# Fitting a minibinder to the Ceetrepovirus ssDNA binding protein

The chemical problem at this site is that greasy and charged groups sit side by side. The target, the single-stranded DNA binding protein of Ceetrepovirus, presents β-strands carrying aromatic and methionine side chains, bordered by loops with both acidic and basic residues. A binder has to cover the nonpolar surface without stranding the polar groups next to it.

Every structure and binding effect described here is a computational prediction, not a measurement.

Target sequence: MGFSIPITRVKSSDVEKARADSGQGQRYDGPTPPPGLYNTKIKKVWYQETRKGDPALNVLFEIHEEGANEVYNGAGAFRMFMIPTDPSYEHFSIQVSSIESLLLALSDGTYTYDDFLADANAGRIITGKKKSESDKKTPIEQMGRLKITGEQTAQIKTKVQTYNGDERIEVHYVLSKPLKKKKVADIDMDFDDDDTDLDDWMSEND

Starting binder, 67 residues: SPITFDELQDKLDDFLDEFFGKMTEDSNSKFQFIAGAFFSNGDDLTDEELEKIDDMLDDLYEEMESQ

Modelled complex:
């Protein structure tokens, strides 16, 4: 014989908010995905900076595969992408390449680092509501015209890192998508996209 | 007493303030592991998980100071 519990003050929106606030019940408990190439959804992007003002984008990817790799679906992969702010910095070009690969993936080839610079400088980076003044996990919802929905896709190359007996997948790099914007014809006519400036931009030597 | 989520977040920020631009491929990989462990499950880390992350960050800090 079943029974009922009258829970009338809790709506689906309250449950959705609780999930978003806690992350509880969304944990992946399957096997660690082996190193490889994985199709993912870009689930969250949020802004962080150090107290000294060094800005970063934190990104959470979620594996979303078909076929044999479906067993890994739901596995999360995290990466912090430092935002390049100093052209004289030794690794500036690698930082730009890294972030632009992410932006091109988020936009299916239509949003570049130049677009990000313009939108950031003009105050067009839109976040959700903070839970507190110290909340550094408030997601970016929009960058200029680019809405971040949790359904944008990227292919990532992964490693497996083991640290203190725990395994976690590591995002080695995000595979770029071809630039599709109108300015490709105007700006990128001399761009040598055939060269290898995307190789190992996150790994110095393997 | 166990480190709190907010205290560990502050330690991560302090680490970045001190070592941004000074990391090798190896130390960056370790940092990304630690940050991933901290950020992937939101605020839903147990005391045991927080202590484990804190220990990893302390170890990385000592490694960085020895360079």
């Amino acid at each position: 014989m079943g029974f009922s519990i009258p829970i009338t003050r809790v709506k689906s929106s309250d449950v959705e908010k609780a999930r978003a606030d806690s992350g509880q019940g969304q944990r992946y408990d399957g096997p660690t995905p082996p190193p490889g190439l994985y199709n993912t959804k870009i689930k969250k992007v949020w802004y962080q900076e150090t107290r000294k003002g060094d800005p970063a984008l934190n990104v959470l990817f979620e594996i979303h595969e078909e076929g044999a790799n479906e067993v890994y679906n739901g596995a999360g992969a995290f990466r912090m992408f430092m935002i390049p702010t100093d052209p004289s910095y030794e690794h500036f070009s690698i930082q730009v390449s890294s972030i632009e690969s992410l932006l091109l993936a988020l936009s299916d080839g239509t949003y570049t680092y130049d677009d990000f610079l313009a939108d950031a400088n003009a105050g067009r980076i839109i976040t959700g509501k903070k839970k507190s003044e110290s909340d550094k996990k408030t997601p970016i919802e929009q960058m200029g015209r680019l809405k971040i929905t949790g359904e944008q896709t990227a292919q990532i190359k992964t490693k497996v890192q083991t640290y203190n007996g725990d395994e976690r997948i590591e995002v080695h790099y995000v595979l770029s998508k071809p630039l599709k914007k109108k300015k490709v014809a105007d700006i990128d006519m001399d761009f040598d996209d055939d060269d290898t400036d995307l190789d190992d931009w996150m790994s110095e030597n393997d | 007493s166990p480190i709190t989520f907010d205290e560990l977040q502050d330690k991560l920020d302090d680490f970045l303030d001190e070592f941004f631009g000074k990391m090798t491929e190896d130390s960056n990989s370790k940092f990304q592991f630690i940050a991933g462990a901290f950020f992937s499950n939101g605020d839903d880390l147990t005391d045991e998980e927080l202590e484990k992350i804190d220990d990893m960050l302390d170890d990385l800090y000592e490694e960085m100071e020895s360079q």

The binder has three helices. Helix 1 runs past target Q48, T50 and R51, helix 2 lies across target F78, M80, Y163 and R168, and helix 3 reaches target R27 and the region from Y163 to D166. Each mutant is compared with the parent sequence, meaning the best design up to that point.

## 1. Mutant K30→W/Q32→N

Variant K30→W/Q32→N behaves as a severely compromised binder in the prediction. In the parent, binder K30 rests against target Y163, while binder Q32 packs on target M80 and hydrogen bonds to its backbone. W30 only grazes target Q161, and the shorter N32 keeps the hydrogen bond but gives up the packing.

The whole binder shifts. Its N41 gains a hydrogen bond to target R27, but its I34 leaves target Y163 and its S40 leaves target R168. Helix 2 probably sits less well, though either mutation could be responsible. The starting design remains the parent.

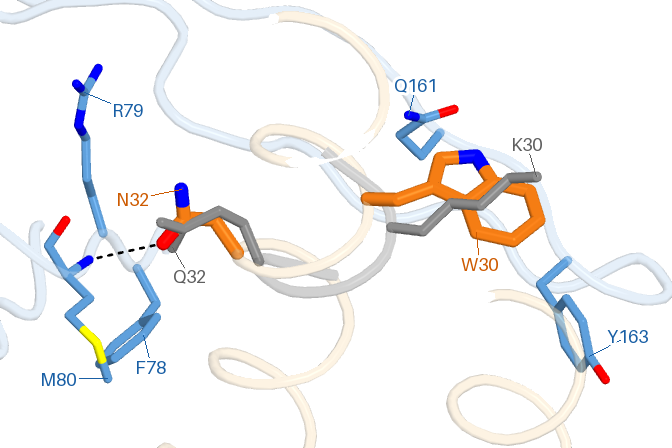
Binder K30→W/Q32→N near target M80, Q161 and Y163, with old side chains in gray, new ones in orange and target residues in blue. These views use one predicted model apiece and draw its polar contacts as dashes; a bond that most other predictions lack is treated as absent in the text.

## 2. Mutant S40→W

The predicted outcome of S40→W for engagement of the target is a large loss. Binder S40, on helix 2, hydrogen bonds to target R168. With tryptophan there, no reliable binding pose emerges, so there are no new contacts to read. A plausible inference is that the rigid indole is too big for the space by target L60, F78 and R168. S40 stays.

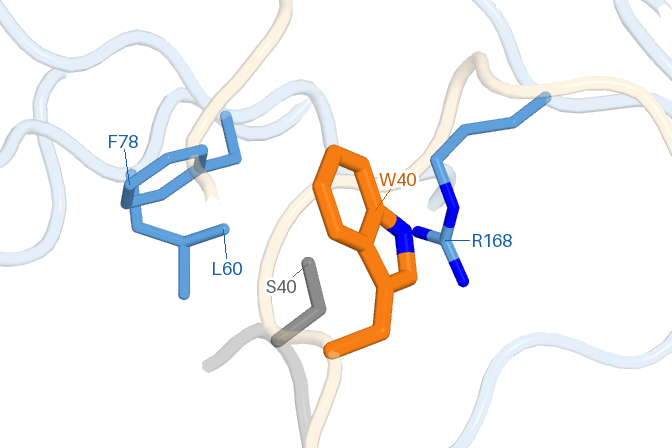
Binder S40→W laid onto the parent's pose, beside target L60, F78 and R168.

## 3. Mutant D13→N/E25→K

The D13→N/E25→K variant is predicted to bind the target far worse. Binder D13, on helix 1, hydrogen bonds to target Q48 and forms a salt bridge with target K136, whereas binder E25, on helix 2, only brushes target K159.

The mutant's placement is too uncertain to interpret. Removing one negative charge and reversing another, both near target lysines, may be unfavorable, but the two effects cannot be separated. Neither mutation is kept.

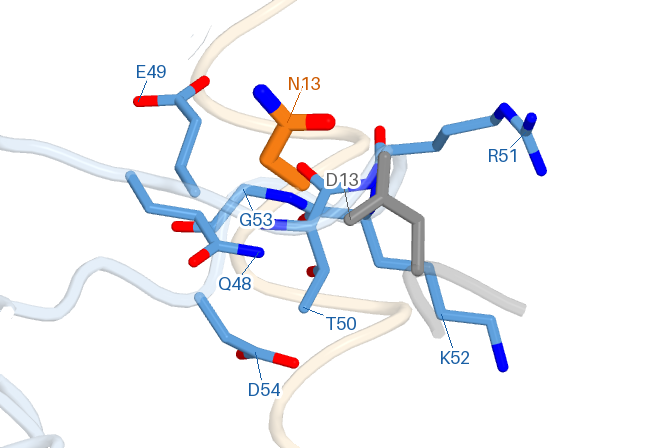
Binder D13→N laid onto the parent's pose, near target Q48, T50 and R51.

## 4. Mutant D14→E/L16→I

The thing to know about D14→E/L16→I is that it greatly weakens the modelled interaction with the target. On helix 1, binder D14 pairs with target R51, and binder L16 packs against target T50 and M80. Again the mutant has no dependable pose.

These swaps look conservative, but glutamate holds its charge farther out, and isoleucine branches right beside the backbone. Either might spoil a close fit. The parent is unchanged.

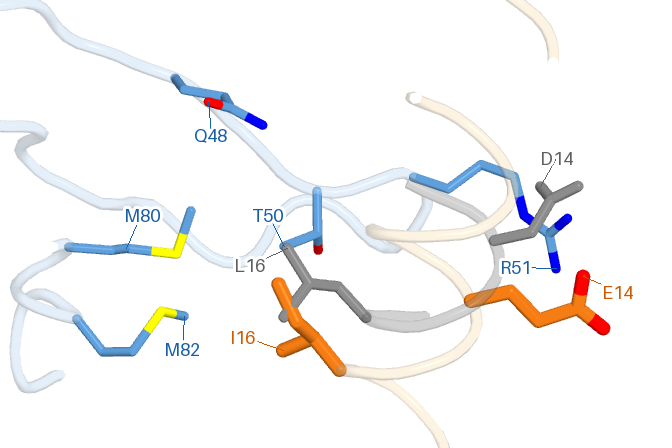
Binder D14→E/L16→I with target T50, R51 and M80.

## 5. Mutant E25→L/N41→Q

Variant E25→L/N41→Q is expected to behave as a compromised binder. Binder L25 finds no lasting partner in place of E25's faint contact with target K159. On helix 2, binder Q41 keeps N41's packing against target R27 and adds a hydrogen bond to it, and binder D59 gains one to target N164.

Against that, binder F20 comes off target D54, binder Q32 stops packing on target M80, and binder S40 loses target R168. The new hydrogen bonds apparently do not cover these losses, and both mutations are dropped.

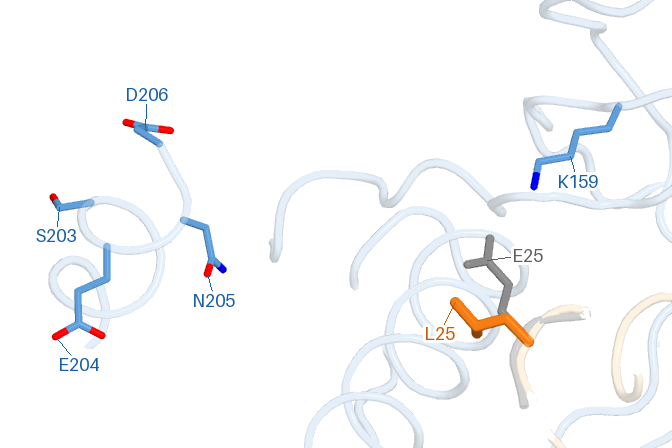
Binder E25→L near target K159 and residues S203 to D206.

## 6. Mutant F39→Y

The computed outcome of F39→Y is an improvement in engagement of the target. Binder F39, on helix 2, packs against target W46, F78 and K137. Tyrosine preserves all of this and adds a hydrogen bond to target Q48. Elsewhere, binder D10 now touches target R51, and binder F20 trades target D54 for Y89.

The likely lesson is that an aromatic site with a polar rim can use a hydroxyl, since the ring stays in place. Y39 joins the parent sequence.

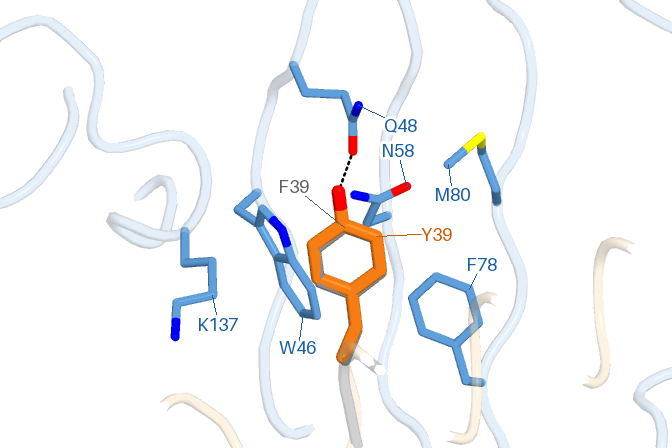
Binder F39→Y among target W46, Q48, F78 and K137.

## 7. Mutant D13→W

The D13→W variant binds the target worse in the model. Binder W13 still hydrogen bonds to target Q48, and it spreads over target Q48, E49, T50, A56 and M80. However, D13's salt bridge to target K136 is gone, and binder F5 and D43 both lose target K137. In this background, the extra packing seems not to repay what is given up. D13 stays.

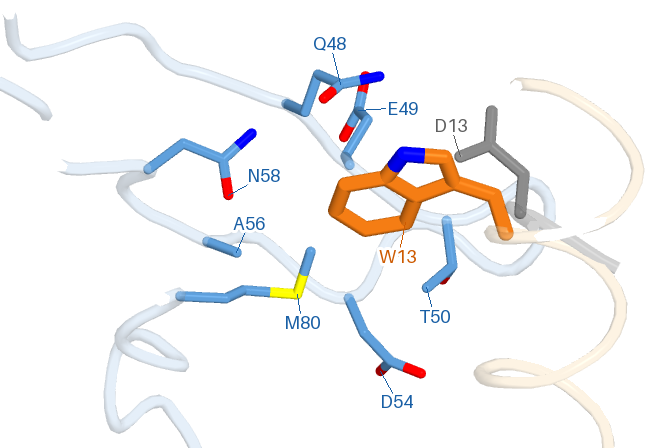
Binder D13→W against target Q48, E49, T50, A56 and M80.

## 8. Mutant K52→N

The thing to know about K52→N is that it is predicted to weaken the interaction. Binder K52, on helix 3, forms a salt bridge with target D166. Asparagine is shorter and neutral, and it makes no consistent contact with the target. Binder F5 also slips off target K137. The missing charge pair is the simplest explanation, and K52 is retained.

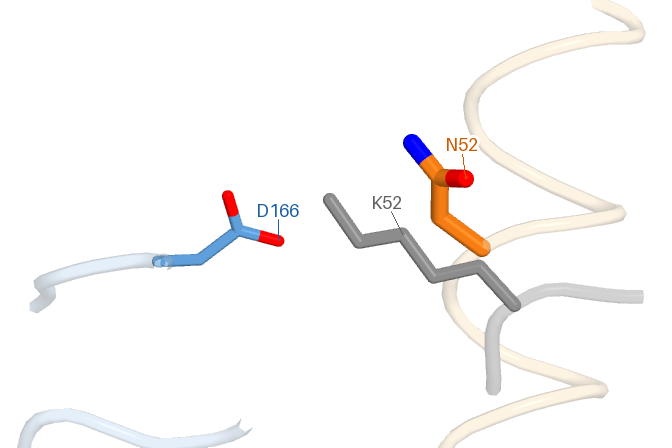
Binder K52→N opposite target D166.

## 9. Mutant D13→W/F20→L

Variant D13→W/F20→L behaves as an improved binder in the prediction. W13 again gives up the salt bridge to target K136, keeps the Q48 hydrogen bond and covers the same patch, now reaching target N58 too. In the loop after helix 1, binder F20 packs on target M82 and Y89, whereas L20 packs on target M82 and D54. Binder S29 gains a hydrogen bond to target Q161, while binder F5 and D10 lose their hold on target K137 and R51, respectively.

Compare mutant 7, which has the same parent and the same tryptophan. The only difference is L20, so leucine helps when W13 is present, perhaps because a smaller residue lets helix 1 settle around the indole. F20→L is not tested alone. Both mutations are carried forward.

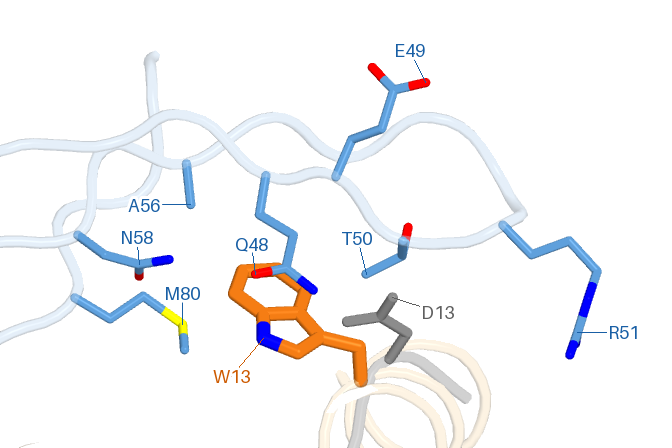
Binder D13→W with target Q48, T50, A56, N58 and M80.

## 10. Mutant E49→D

The outcome of E49→D for predicted engagement of the target is a loss. Binder E49, on helix 3, forms a salt bridge with target R27, and so does D49. The contacts therefore do not explain the result, although aspartate's shorter reach and lower helix propensity are possible reasons. E49 stays.

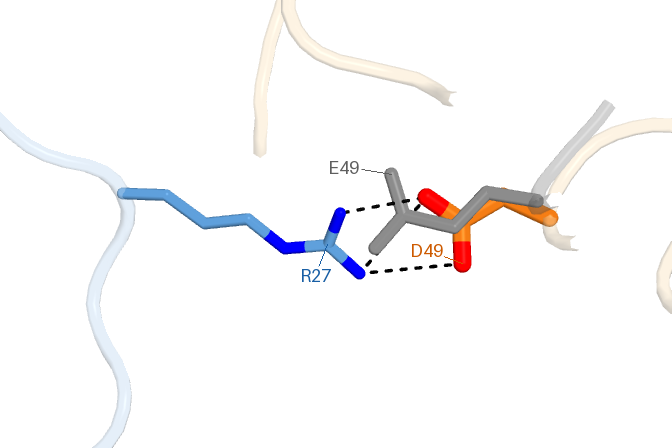
Binder E49→D beside target R27.

## 11. Mutant Q9→V

The Q9→V variant is computed to bind the target much worse. In the current parent, binder Q9 on helix 1 lies against target K137. Valine loses that contact and scarcely reaches target Q48, and binder L16 comes away from target T50. A nonpolar, β-branched residue may suit neither these polar surroundings nor the helix. The mutation is discarded.

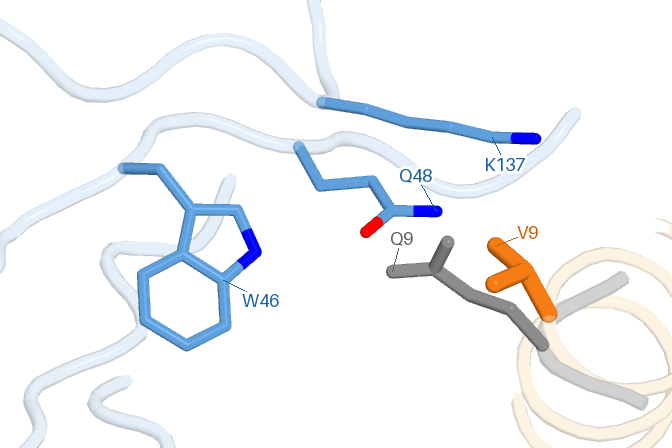
Binder Q9→V near target W46, Q48 and K137.

## 12. Mutant Q9→D/F33→H

The thing to know about Q9→D/F33→H is that it strengthens the predicted interaction. Binder D9 turns the contact with target K137 into a salt bridge and hydrogen bonds to target Q48, though it sits near the like charge of target D135.

On helix 2, binder F33 packs into the stretch from target Q161 to R168. H33 keeps most of that packing and adds hydrogen bonds to target D166, including its backbone. Histidine plausibly suits this polar niche because it is both a flat ring and a hydrogen bond donor.

Elsewhere, binder Q32 regains target M80, binder L16 and D17 lose contacts with target T50, and binder S40 loses its hydrogen bond to target R168. This mutant alone cannot divide the credit, and both mutations enter the parent.

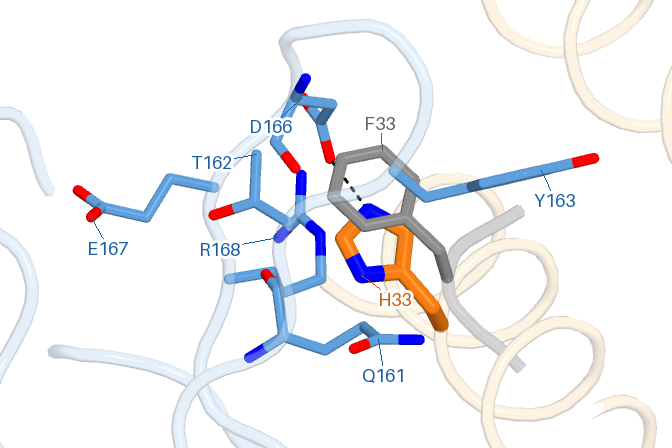
Binder F33→H among target Q161, Y163, D166 and R168.

## 13. Mutant D9→S

Variant D9→S is modelled as a binder about equivalent to the parent. Binder S9 only grazes target Q48, giving up both the salt bridge to target K137 and the repulsion from target D135. Binder L16 and D17 recover target T50.

These changes may simply cancel. The result shows that the charge at position 9 is dispensable in the model, and hints, without proving, that H33 supplies much of the previous gain. D9 stays.

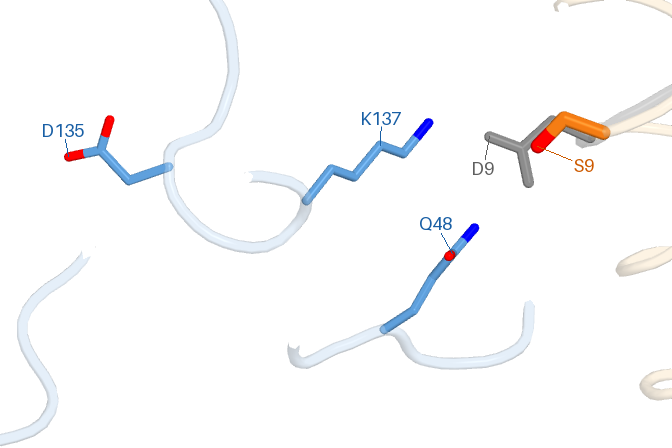
Binder D9→S near target Q48, D135 and K137.

## 14. Mutant N41→S

The predicted outcome of N41→S for engagement of the target is essentially no change. Binder N41 packs against target R27, and S41 hydrogen bonds to it instead. Either small polar residue seems adequate beside this loop arginine. The parent keeps N41.

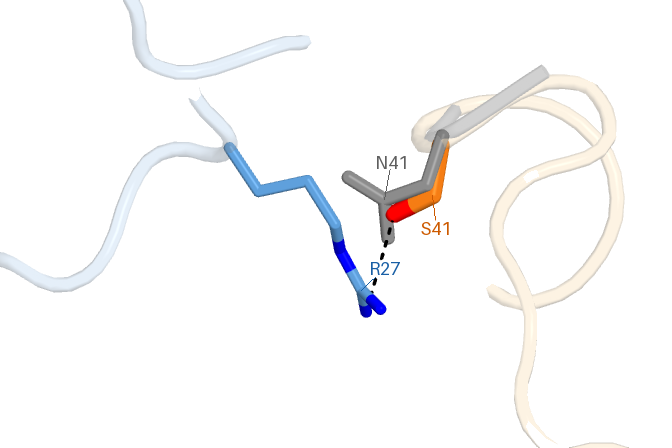
Binder N41→S beside target R27.

## 15. Mutant S40→I

The S40→I variant is predicted to bind the target better. By now binder S40 has lost its hydrogen bond and only skims target L60, G76, F78 and R168. Isoleucine packs onto target L60, G76, A77 and F78. Binder D17 also gains a salt bridge with target R51, and binder E63 comes against target Y163.

Taken with mutant 2, this suggests a hydrophobic hollow that serine underfills and tryptophan overfills, although those tests use different parents. I40 is kept.

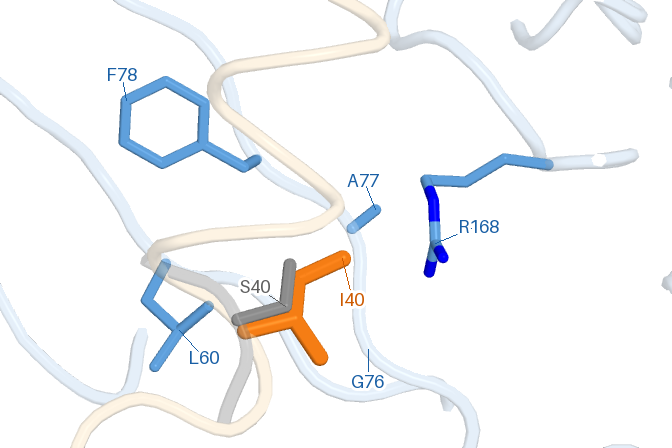
Binder S40→I with target L60, G76, A77, F78 and R168.

## What the predictions favor

The best design overall is Q9→D/D13→W/F20→L/F33→H/F39→Y/S40→I. It is predicted to bind far better than the start, and its interface is modelled with confidence.

Final binder: SPITFDELDDKLWDFLDEFLGKMTEDSNSKFQHIAGAFYINGDDLTDEELEKIDDMLDDLYEEMESQ

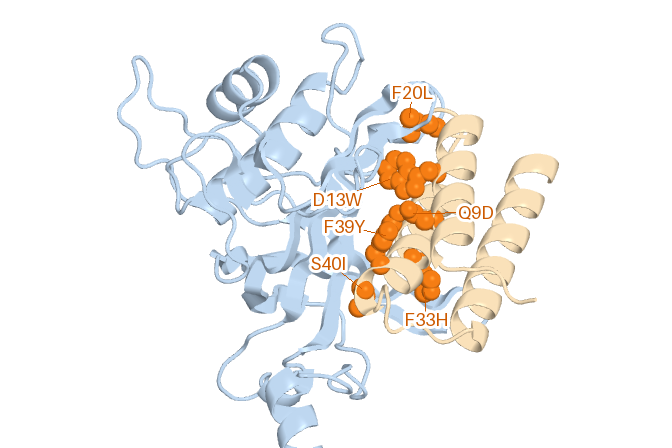
The final complex, with the target in pale blue, the binder in pale orange and side chains that differ from the start as orange spheres.

The final model also places the target's C-terminal tail against the binder, with target M202 touching binder L20, M23, N28 and F31. No mutant isolates that contribution. Some earlier contacts are no longer seen, including the hydrogen bonds from binder D9 and Y39 to target Q48 and the salt bridge from binder K52 to target D166, so explanations resting on them are tentative.

Along helix 2, the predictions favor tyrosine at binder position 39 against target W46 and F78, a medium-sized aliphatic residue at 40 against target L60 and F78, and a hydrogen-bonding ring at 33 beside target D166. On helix 1, they favor tryptophan at 13 over target Q48, T50 and M80, when it comes with leucine at 20.

Around that core, they favor keeping binder D14 and D17 facing target R51, binder E49 facing target R27, and lysine at binder position 52. Binder positions 9 and 41 accept small polar residues. The things to avoid are tryptophan at 40, valine at 9, shortening E49, and changing K30 with Q32 or D14 with L16 in the ways tried here, since those pairs fare badly even when the chemistry looks mild.